Mutational trials of an antibody Fv against a DUF3263 domain-containing protein

An aspartate in a helix near the N terminus marked the site addressed on this DUF3263 domain-containing protein. All structures and outcomes described here were computed predictions, and none was tested by experiment.

Target: MLTDRDIHMLDFERRWWRDPSAKREAIRSEFGVSPVRYFQQLNNLISQPDALDYDPVLVRMLLRRRDG

Starting design: VH: EVQLQQSGTVLARPGASVKMSCEASGYISTYFIMHWVKQRPGQGLEWIGAILRKNGQKSYIQKFKGKAKLTAVTSTTSVYMELSSLTNEDSAVYYCTLLDFPDYSQYWGQGTLVTVSA VL: EIVLTQSPVTLSVTPGDSVSLSCRASRDVGNGLHWFQQTSHESPRLLIKYGSILASGIPSRFSGSGSGTDFTLSINSVETEDFGMYFCQQHYQNPYTFGGGTKLEIK

Predicted structure:
């Protein structure tokens, strides 16, 4: 089962982010980690079957961006 | 603001089942995880399990697997917990609780008292 | 399952004393540990979130510190309304286990 933090990360990625630096600052404030660590955690999250079940459109899009 | 309203007190006999509800109202994001917590009189808090309302993903602590069953109705904000094969050990207050983001606000229901007696 | 061990089990103090309560996790939980107060038969009240962040409406005499496995809740100058039960809970991974609690009581 996904954690509350996992749901928060996926919902955060669903938001409309126009400015990359604004996104990085929001990562630090909302998740308390560096952007590098956040994306490592996100990469692990989107590989989980439970993440795909939660939001298949978002997760497939994020997997395509990572792989290629 | 979120409010969690739980169903009323239950008096039950050993061996029976009980189903209790938790309804979320007020400002609610589209999807949430509802958690359930047990507290026996004069004792600590035990996490029972949780259900993700969107897709029914659920998790139970090992002690409550087979004892508790969590369900959700996708057309409402209601979540249910059923306790089966009741014993005196199940006499407790049961809370529902949720965590709302990004404010990190945590909301608790008022509790449902379950009393199991012959 | 992550076990949270709270100490002491009971702490007897006089109003005005400053105290610290310990919560130790059996595994690294990052900052995913939270503190709750329960002073009656009412629902628990969130005091400290993510190890050190004061929850909304909570007096500044409460503070939290620690990360990973060792966490501390501190109360500077205990007031009469502070007596009751204190629980830690981890939200790092399912199942979201609680500590056994610390009772803060008047001496």
């Amino acid at each position: 089962m996904l954690t509350d933090r996992d749901i928060h990360m996926l919902d955060f990625e669903r938001r409309w982010w126009r400015d990359p630096s604004a996104k990085r600052e929001a990562i630090r404030s909302e998740f308390g980690v560096s952007p590098v660590r956040y994306f490592q955690q996100l990469n692990n999250l989107i590989s989980q079957p439970d993440a795909l079940d939660y939001d298949p459109v978002l997760v497939r899009m994020l997997l395509r961006r990572r792989d290629g | 603001e979120v409010q969690l309203q739980q169903s009323g007190t239950v008096l039950a006999r050993p061996g029976a089942s009980v189903k209790m509800s938790c309804e979320a109202s007020g400002y609610i994001s589209t999807y949430f995880i509802m958690h359930w917590v047990k507290q026996r009189p004069g004792q600590g808090l035990e996490w029972i399990g949780a259900i993700l309302r969107k897709n029914g993903q659920k998790s139970y602590i090992q002690k409550f697997k087979g004892k508790a069953k969590l369900t959700a109705v996708t057309s409402t904000t209601s979540v249910y917990m059923e306790l089966s094969s009741l014993t005196n050990e199940d006499s407790a207050v049961y809370y529902c609780t949720l965590l709302d983001f990004p404010d990190y606000s945590q909301y608790w229901g008022q509790g449902t008292l379950v009393t199991v007696s012959a | 399952e992550i076990v949270l061990t709270q100490s002491p089990v009971t702490l007897s103090v006089t109003p005005g004393d400053s105290v610290s309560l310990s919560c130790r996790a059996s595994r690294d939980v990052g900052n995913g540990l939270h503190w709750f107060q329960q002073t009656s038969h009412e629902s628990p009240r969130l005091l400290i979130k993510y190890g050190s962040i004061l929850a909304s409406g909570i007096p500044s005499r409460f503070s939290g510190s620690g990360s990973g496995t060792d966490f501390t809740l501190s109360i500077n100058s205990v007031e009469t309304e502070d007596f009751g039960m204190y629980f830690c809970q981890q939200h790092y991974q399912n199942p979201y286990t609680f500590g056994g609690g610390t009772k803060l009581e008047i001496k």

Binder residues are labelled heavy or light and numbered sequentially along each chain. In the starting model, that aspartate, target D4, was hydrogen bonded by heavy H35 and light Y96 and flanked by heavy I33, L99 and F101. Heavy L52 and K54 lay against target Y54. Each trial was made from, and compared with, the best design so far, called the working design.

Trial 1. Heavy L52K with light N94S/Y96F greatly loosened the predicted hold on the target. Heavy L52 had rested on target I7 and Y54, while light N94 had hydrogen bonded to the target M1 backbone and light Y96 to target D4. The variant could not be placed reliably. A charge at a nonpolar contact or the lost tyrosine hydroxyl may have contributed, but this trial did not separate them. The starting design was retained.

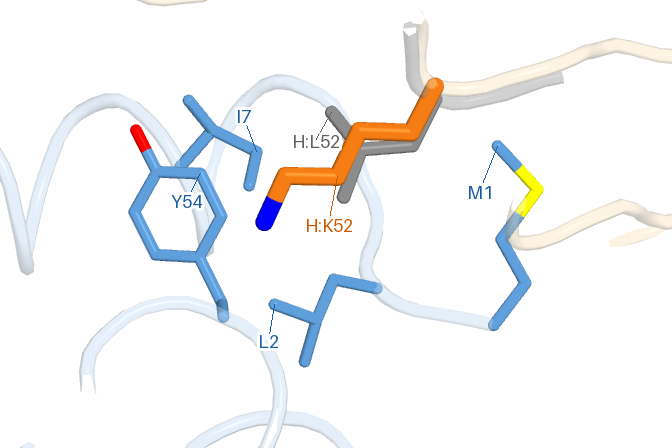
Heavy L52K laid onto the earlier design's pose near target I7 and Y54, with the old side chain gray, the new one orange and target residues blue. Only one of the repeated predictions is pictured each time, with dashes for its possible hydrogen bonds; a bond that most other predictions lack is treated as absent in the text.

Trial 2. The light G30D variant was predicted to be a much improved binder. The glycine, in CDR-L1, had made no consistent contact, whereas the aspartate formed a salt bridge with target R37 and a hydrogen bond to target Q41. Packing also increased elsewhere, including between light Y50 and target F31. Pairing a carboxylate with these nearby donors probably explained the gain, and the variant became the working design.

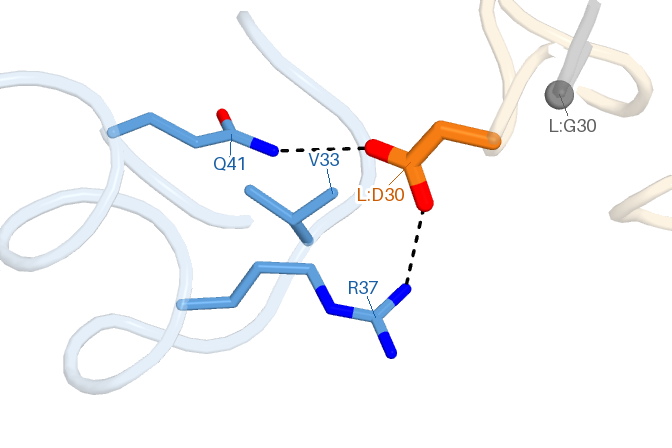
Light G30D with target V33, R37 and Q41.

Trial 3. Heavy F101Y left the modelled binder about as sticky toward the target as before. This CDR-H3 ring still lay against target D4, I7 and H8, and the tyrosine added hydrogen bonds to the side chain and backbone of D4. Those bonds may only have repaid the cost of removing water from the hydroxyl. The mutation was not kept.

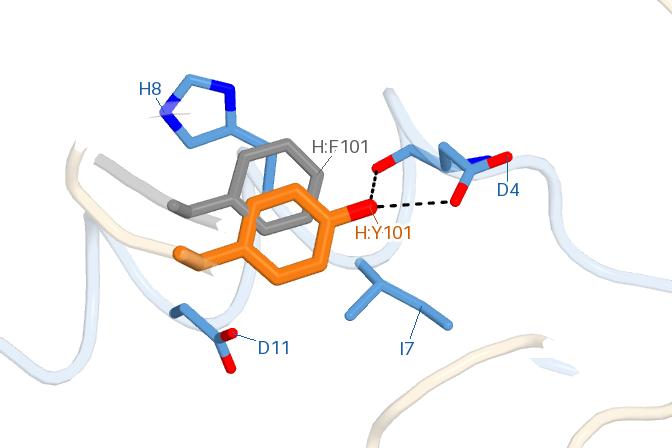
Heavy F101Y with target D4, I7, H8 and D11.

Trial 4. Heavy L52W appeared to compromise predicted binding. The larger CDR-H2 side chain kept its contacts with target I7 and Y54 and also reached target L2. However, heavy I33 and A50 lost contact with target M1, and heavy Q57 lost its hydrogen bond to the target L2 backbone. The indole may have crowded the target's N terminus, outweighing packing gained elsewhere. Leucine was retained.

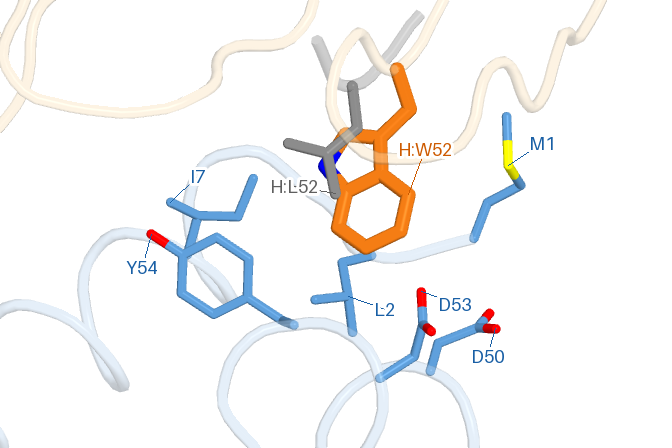
Heavy L52W with target M1, L2, I7 and Y54.

Trial 5. Heavy I33N gave no appreciable change in computed affinity. The CDR-H1 isoleucine had touched target M1, T3, D4 and I7. Asparagine stayed against M1 and hydrogen bonded to target D4 and the target L2 backbone, apparently an even exchange of packing for polar bonds. The working design was unchanged.

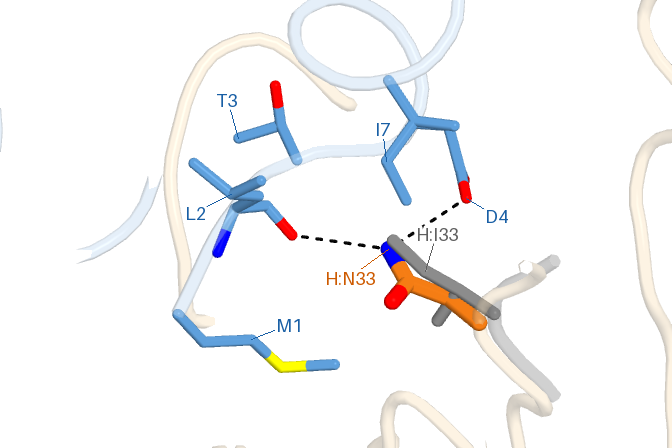
Heavy I33N with target M1, L2, T3, D4 and I7.

Trial 6. With heavy Q57N and light Y50F/Y96F, the predicted hold on the target was looser. Shortening heavy Q57 removed its hydrogen bonds to the backbone of target L2 and D50. Light F50 kept contact with target F31 but lost target R5, and light F96 stayed against target T3 without bonding to target D4. Any of these losses could have outweighed a new hydrogen bond between heavy Y104 and target H8. None of the mutations was kept.

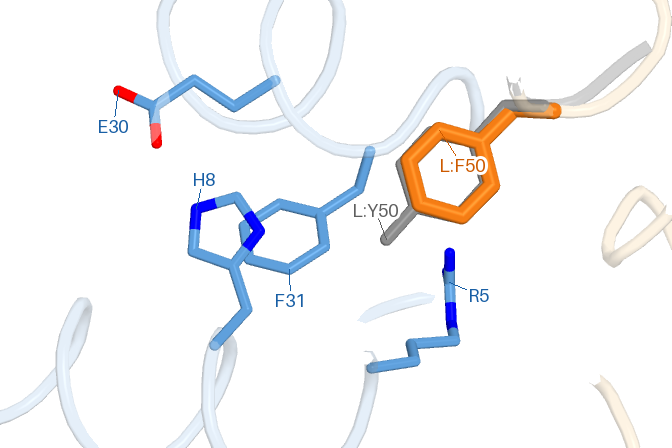
Light Y50F with target R5, H8, E30 and F31.

Trial 7. Light Y96F alone yielded a binder predicted to be impaired. The CDR-L3 ring still met target T3, but without its hydroxyl it lost the hydrogen bonds to the side chain and backbone of target D4. Heavy F101 also lost its packing on that aspartate. The hydroxyl therefore seemed important, and its removal may have contributed to the outcomes of trials 1 and 6. Tyrosine was retained.

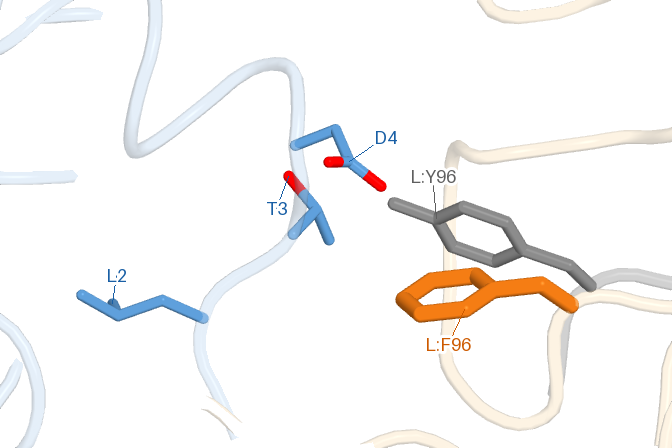
Light Y96F with target L2, T3 and D4.

Trial 8. Light H91A made the modelled binder stickier toward the target. Both histidine and alanine only grazed target T3, so direct contacts at this CDR-L3 position did not explain the result. Heavy Y104 and light Y50 gained packing against target H8, while heavy L52 lost contact with target I7. The smaller residue may have let the aromatic side chains settle differently. The mutation entered the working design.

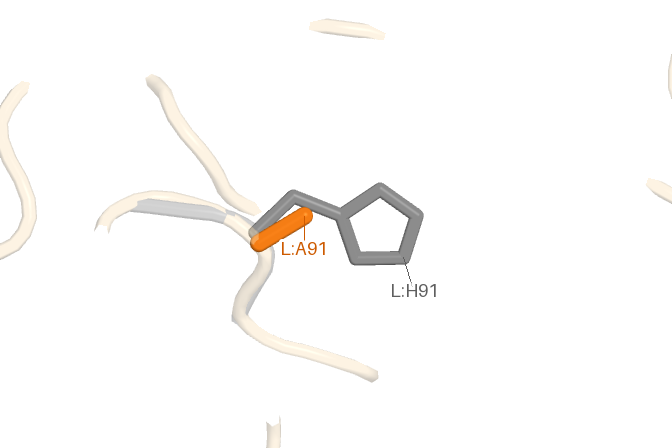
Light H91A, with no target residue near enough to be drawn.

Trial 9. Heavy Y31E/H35Y with light I53T appeared to compromise predicted binding severely. Heavy Y31 had lain against target Y54, heavy H35 had hydrogen bonded to target D4, and light I53 had brushed target S29 through G32. No dependable model of the new complex emerged. A bulky tyrosine beside target D4 was a plausible cause, but its effect was not isolated. The variant was discarded.

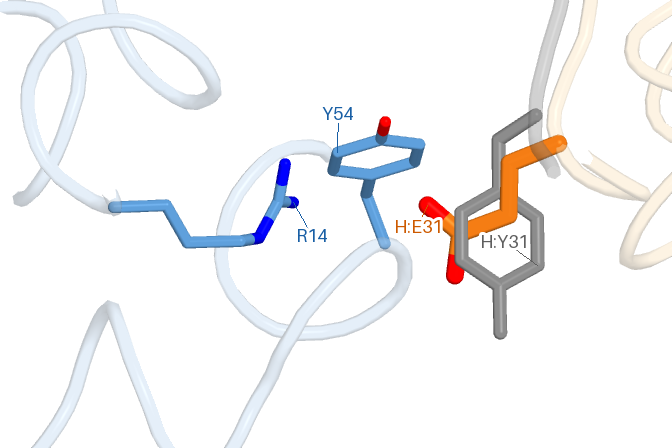
Heavy Y31E laid onto the earlier design's pose, with target R14 and Y54.

Trial 10. Heavy K54L with light I53L/N94Y produced a gain in computed affinity. Heavy L54 remained against target Y54 without the lysine's backbone hydrogen bond. In CDR-L2, light L53 settled onto target E30, F31 and G32, which isoleucine had only skimmed. Light Y94 exchanged a hydrogen bond to the target M1 backbone for one to the L2 backbone and covered target M1 through T3, although heavy I33 and A50 lost contact with M1. Fuller light-chain packing probably helped, but no single mutation could be credited. All three were carried forward.

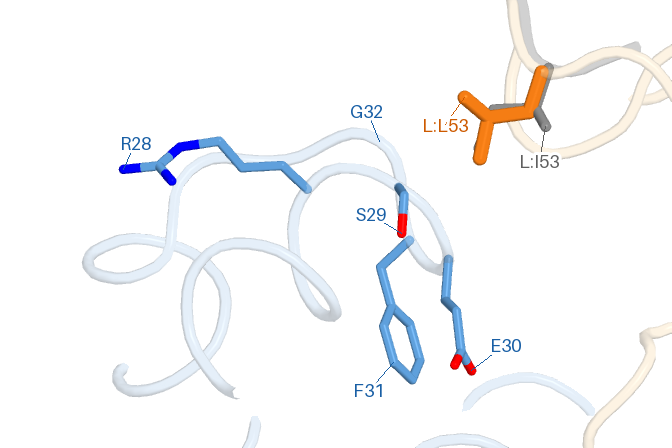
Light I53L with target R28, S29, E30, F31 and G32.

Trial 11. After heavy K58T/Q106N with light G32V, the predicted hold was neither tighter nor looser. Heavy position 58 remained at the fringe of target M1, and heavy position 106 still made no lasting contact. Light V32 newly touched target R5, which also formed a salt bridge with light D30. These contacts brought no evident net benefit, and the working design was retained.

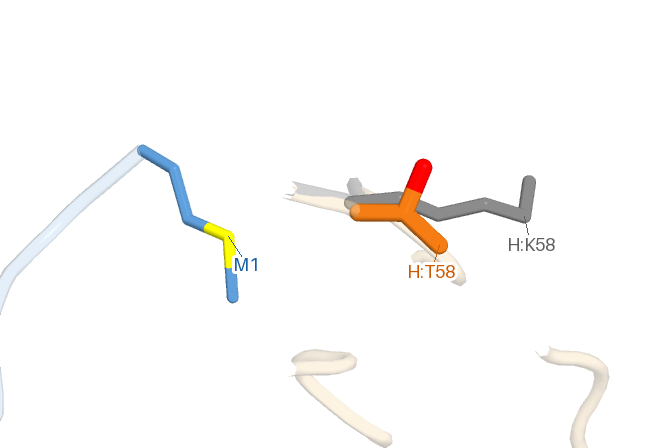
Heavy K58T with target M1.

Trial 12. The variant carrying heavy Y31R/D103P and light G51A was predicted to be an equivalent binder. Heavy R31 preserved the packing on target Y54 and formed a salt bridge with target D55, but it also approached the positive charge of target R14. Attraction and repulsion may have cancelled. The other mutated positions made no consistent contact before or after, and nothing was carried forward.

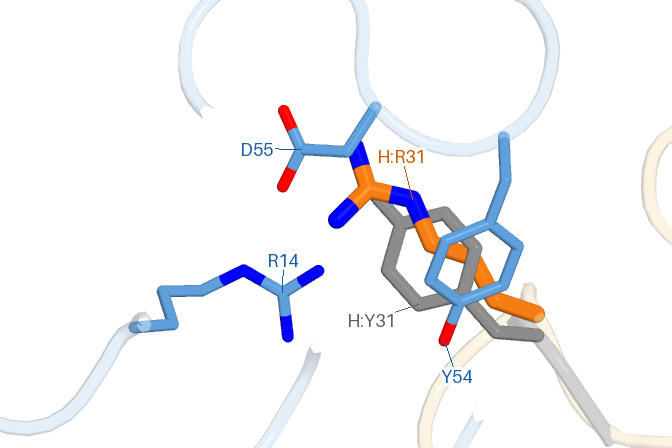
Heavy Y31R with target R14, Y54 and D55.

Trial 13. Heavy Y31R alone rendered the modelled binder no more or less sticky. The arginine again lay against target Y54 and near target R14, this time hydrogen bonding to the Y54 backbone instead of pairing with target D55. Its long side chain apparently substituted for the ring without adding an advantage. Tyrosine was retained.

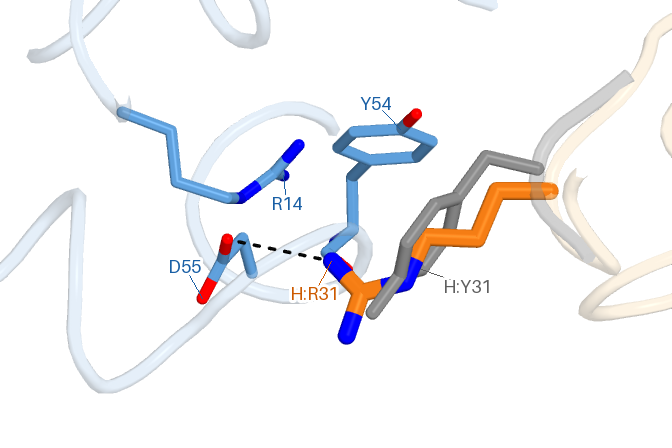
Heavy Y31R beside target R14, Y54 and D55.

Trial 14. Heavy F32N appeared neutral for predicted binding. Neither residue at this CDR-H1 position engaged the target consistently, which probably explained the tolerance of such different chemistry. The mutation was not adopted.

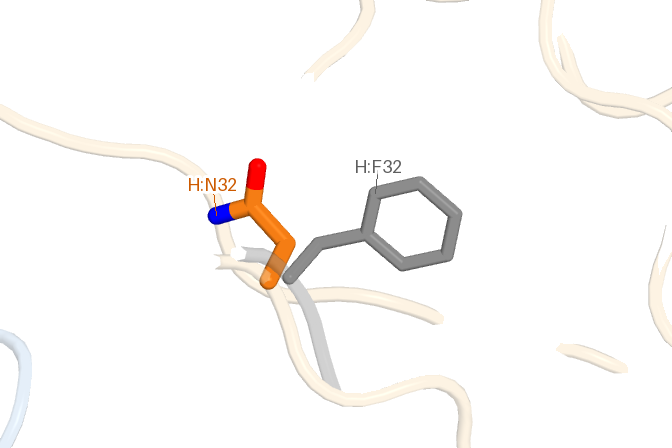
Heavy F32N, with no target residue close enough to be shown.

Trial 15. Heavy T30N left computed affinity essentially unchanged. One small polar CDR-H1 residue replaced another, and neither made a lasting target contact, so there was presumably little to gain or lose. The working design was retained.

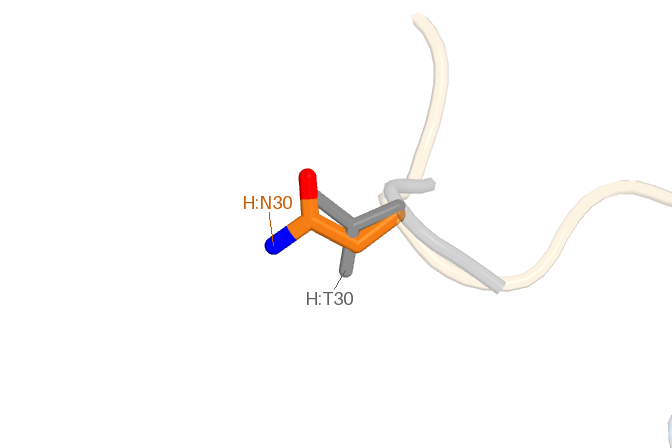
Heavy T30N, with no target residue within drawing range.

The best design overall was that of trial 10, carrying heavy K54L and light G30D/I53L/H91A/N94Y. It was predicted to bind far better than the starting design, and its interface was modelled with confidence.

Final design: VH: EVQLQQSGTVLARPGASVKMSCEASGYISTYFIMHWVKQRPGQGLEWIGAILRLNGQKSYIQKFKGKAKLTAVTSTTSVYMELSSLTNEDSAVYYCTLLDFPDYSQYWGQGTLVTVSA VL: EIVLTQSPVTLSVTPGDSVSLSCRASRDVDNGLHWFQQTSHESPRLLIKYGSLLASGIPSRFSGSGSGTDFTLSINSVETEDFGMYFCQQAYQYPYTFGGGTKLEIK

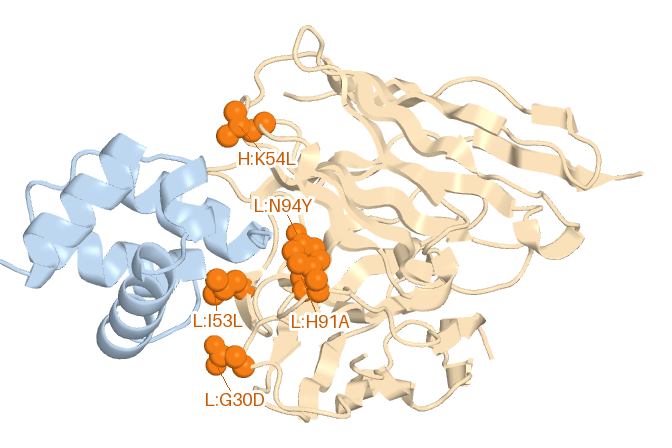
The whole final complex, with the target pale blue, the binder pale orange and side chains that differ from the start as orange spheres.

The predictions favored hydrogen bonding to target D4, most clearly from the hydroxyl of light Y96, with heavy H35 alongside it. They strongly favored aspartate at light position 30, facing target R37 and Q41, and preferred a small alanine to histidine at light position 91. Leucines at heavy position 54 and light position 53, with tyrosine at light position 94, were favored as a set, covering target Y54, E30 through G32, and the N terminus, respectively. The aromatic rings of heavy F101, heavy Y104 and light Y50 surrounded target H8. Extra hydrogen bonds to target D4 and arginine at heavy position 31 offered no predicted advantage. The changes to avoid were removal of the light Y96 hydroxyl, tryptophan at heavy position 52 and, with individual blame unresolved, the combinations containing heavy L52K or H35Y.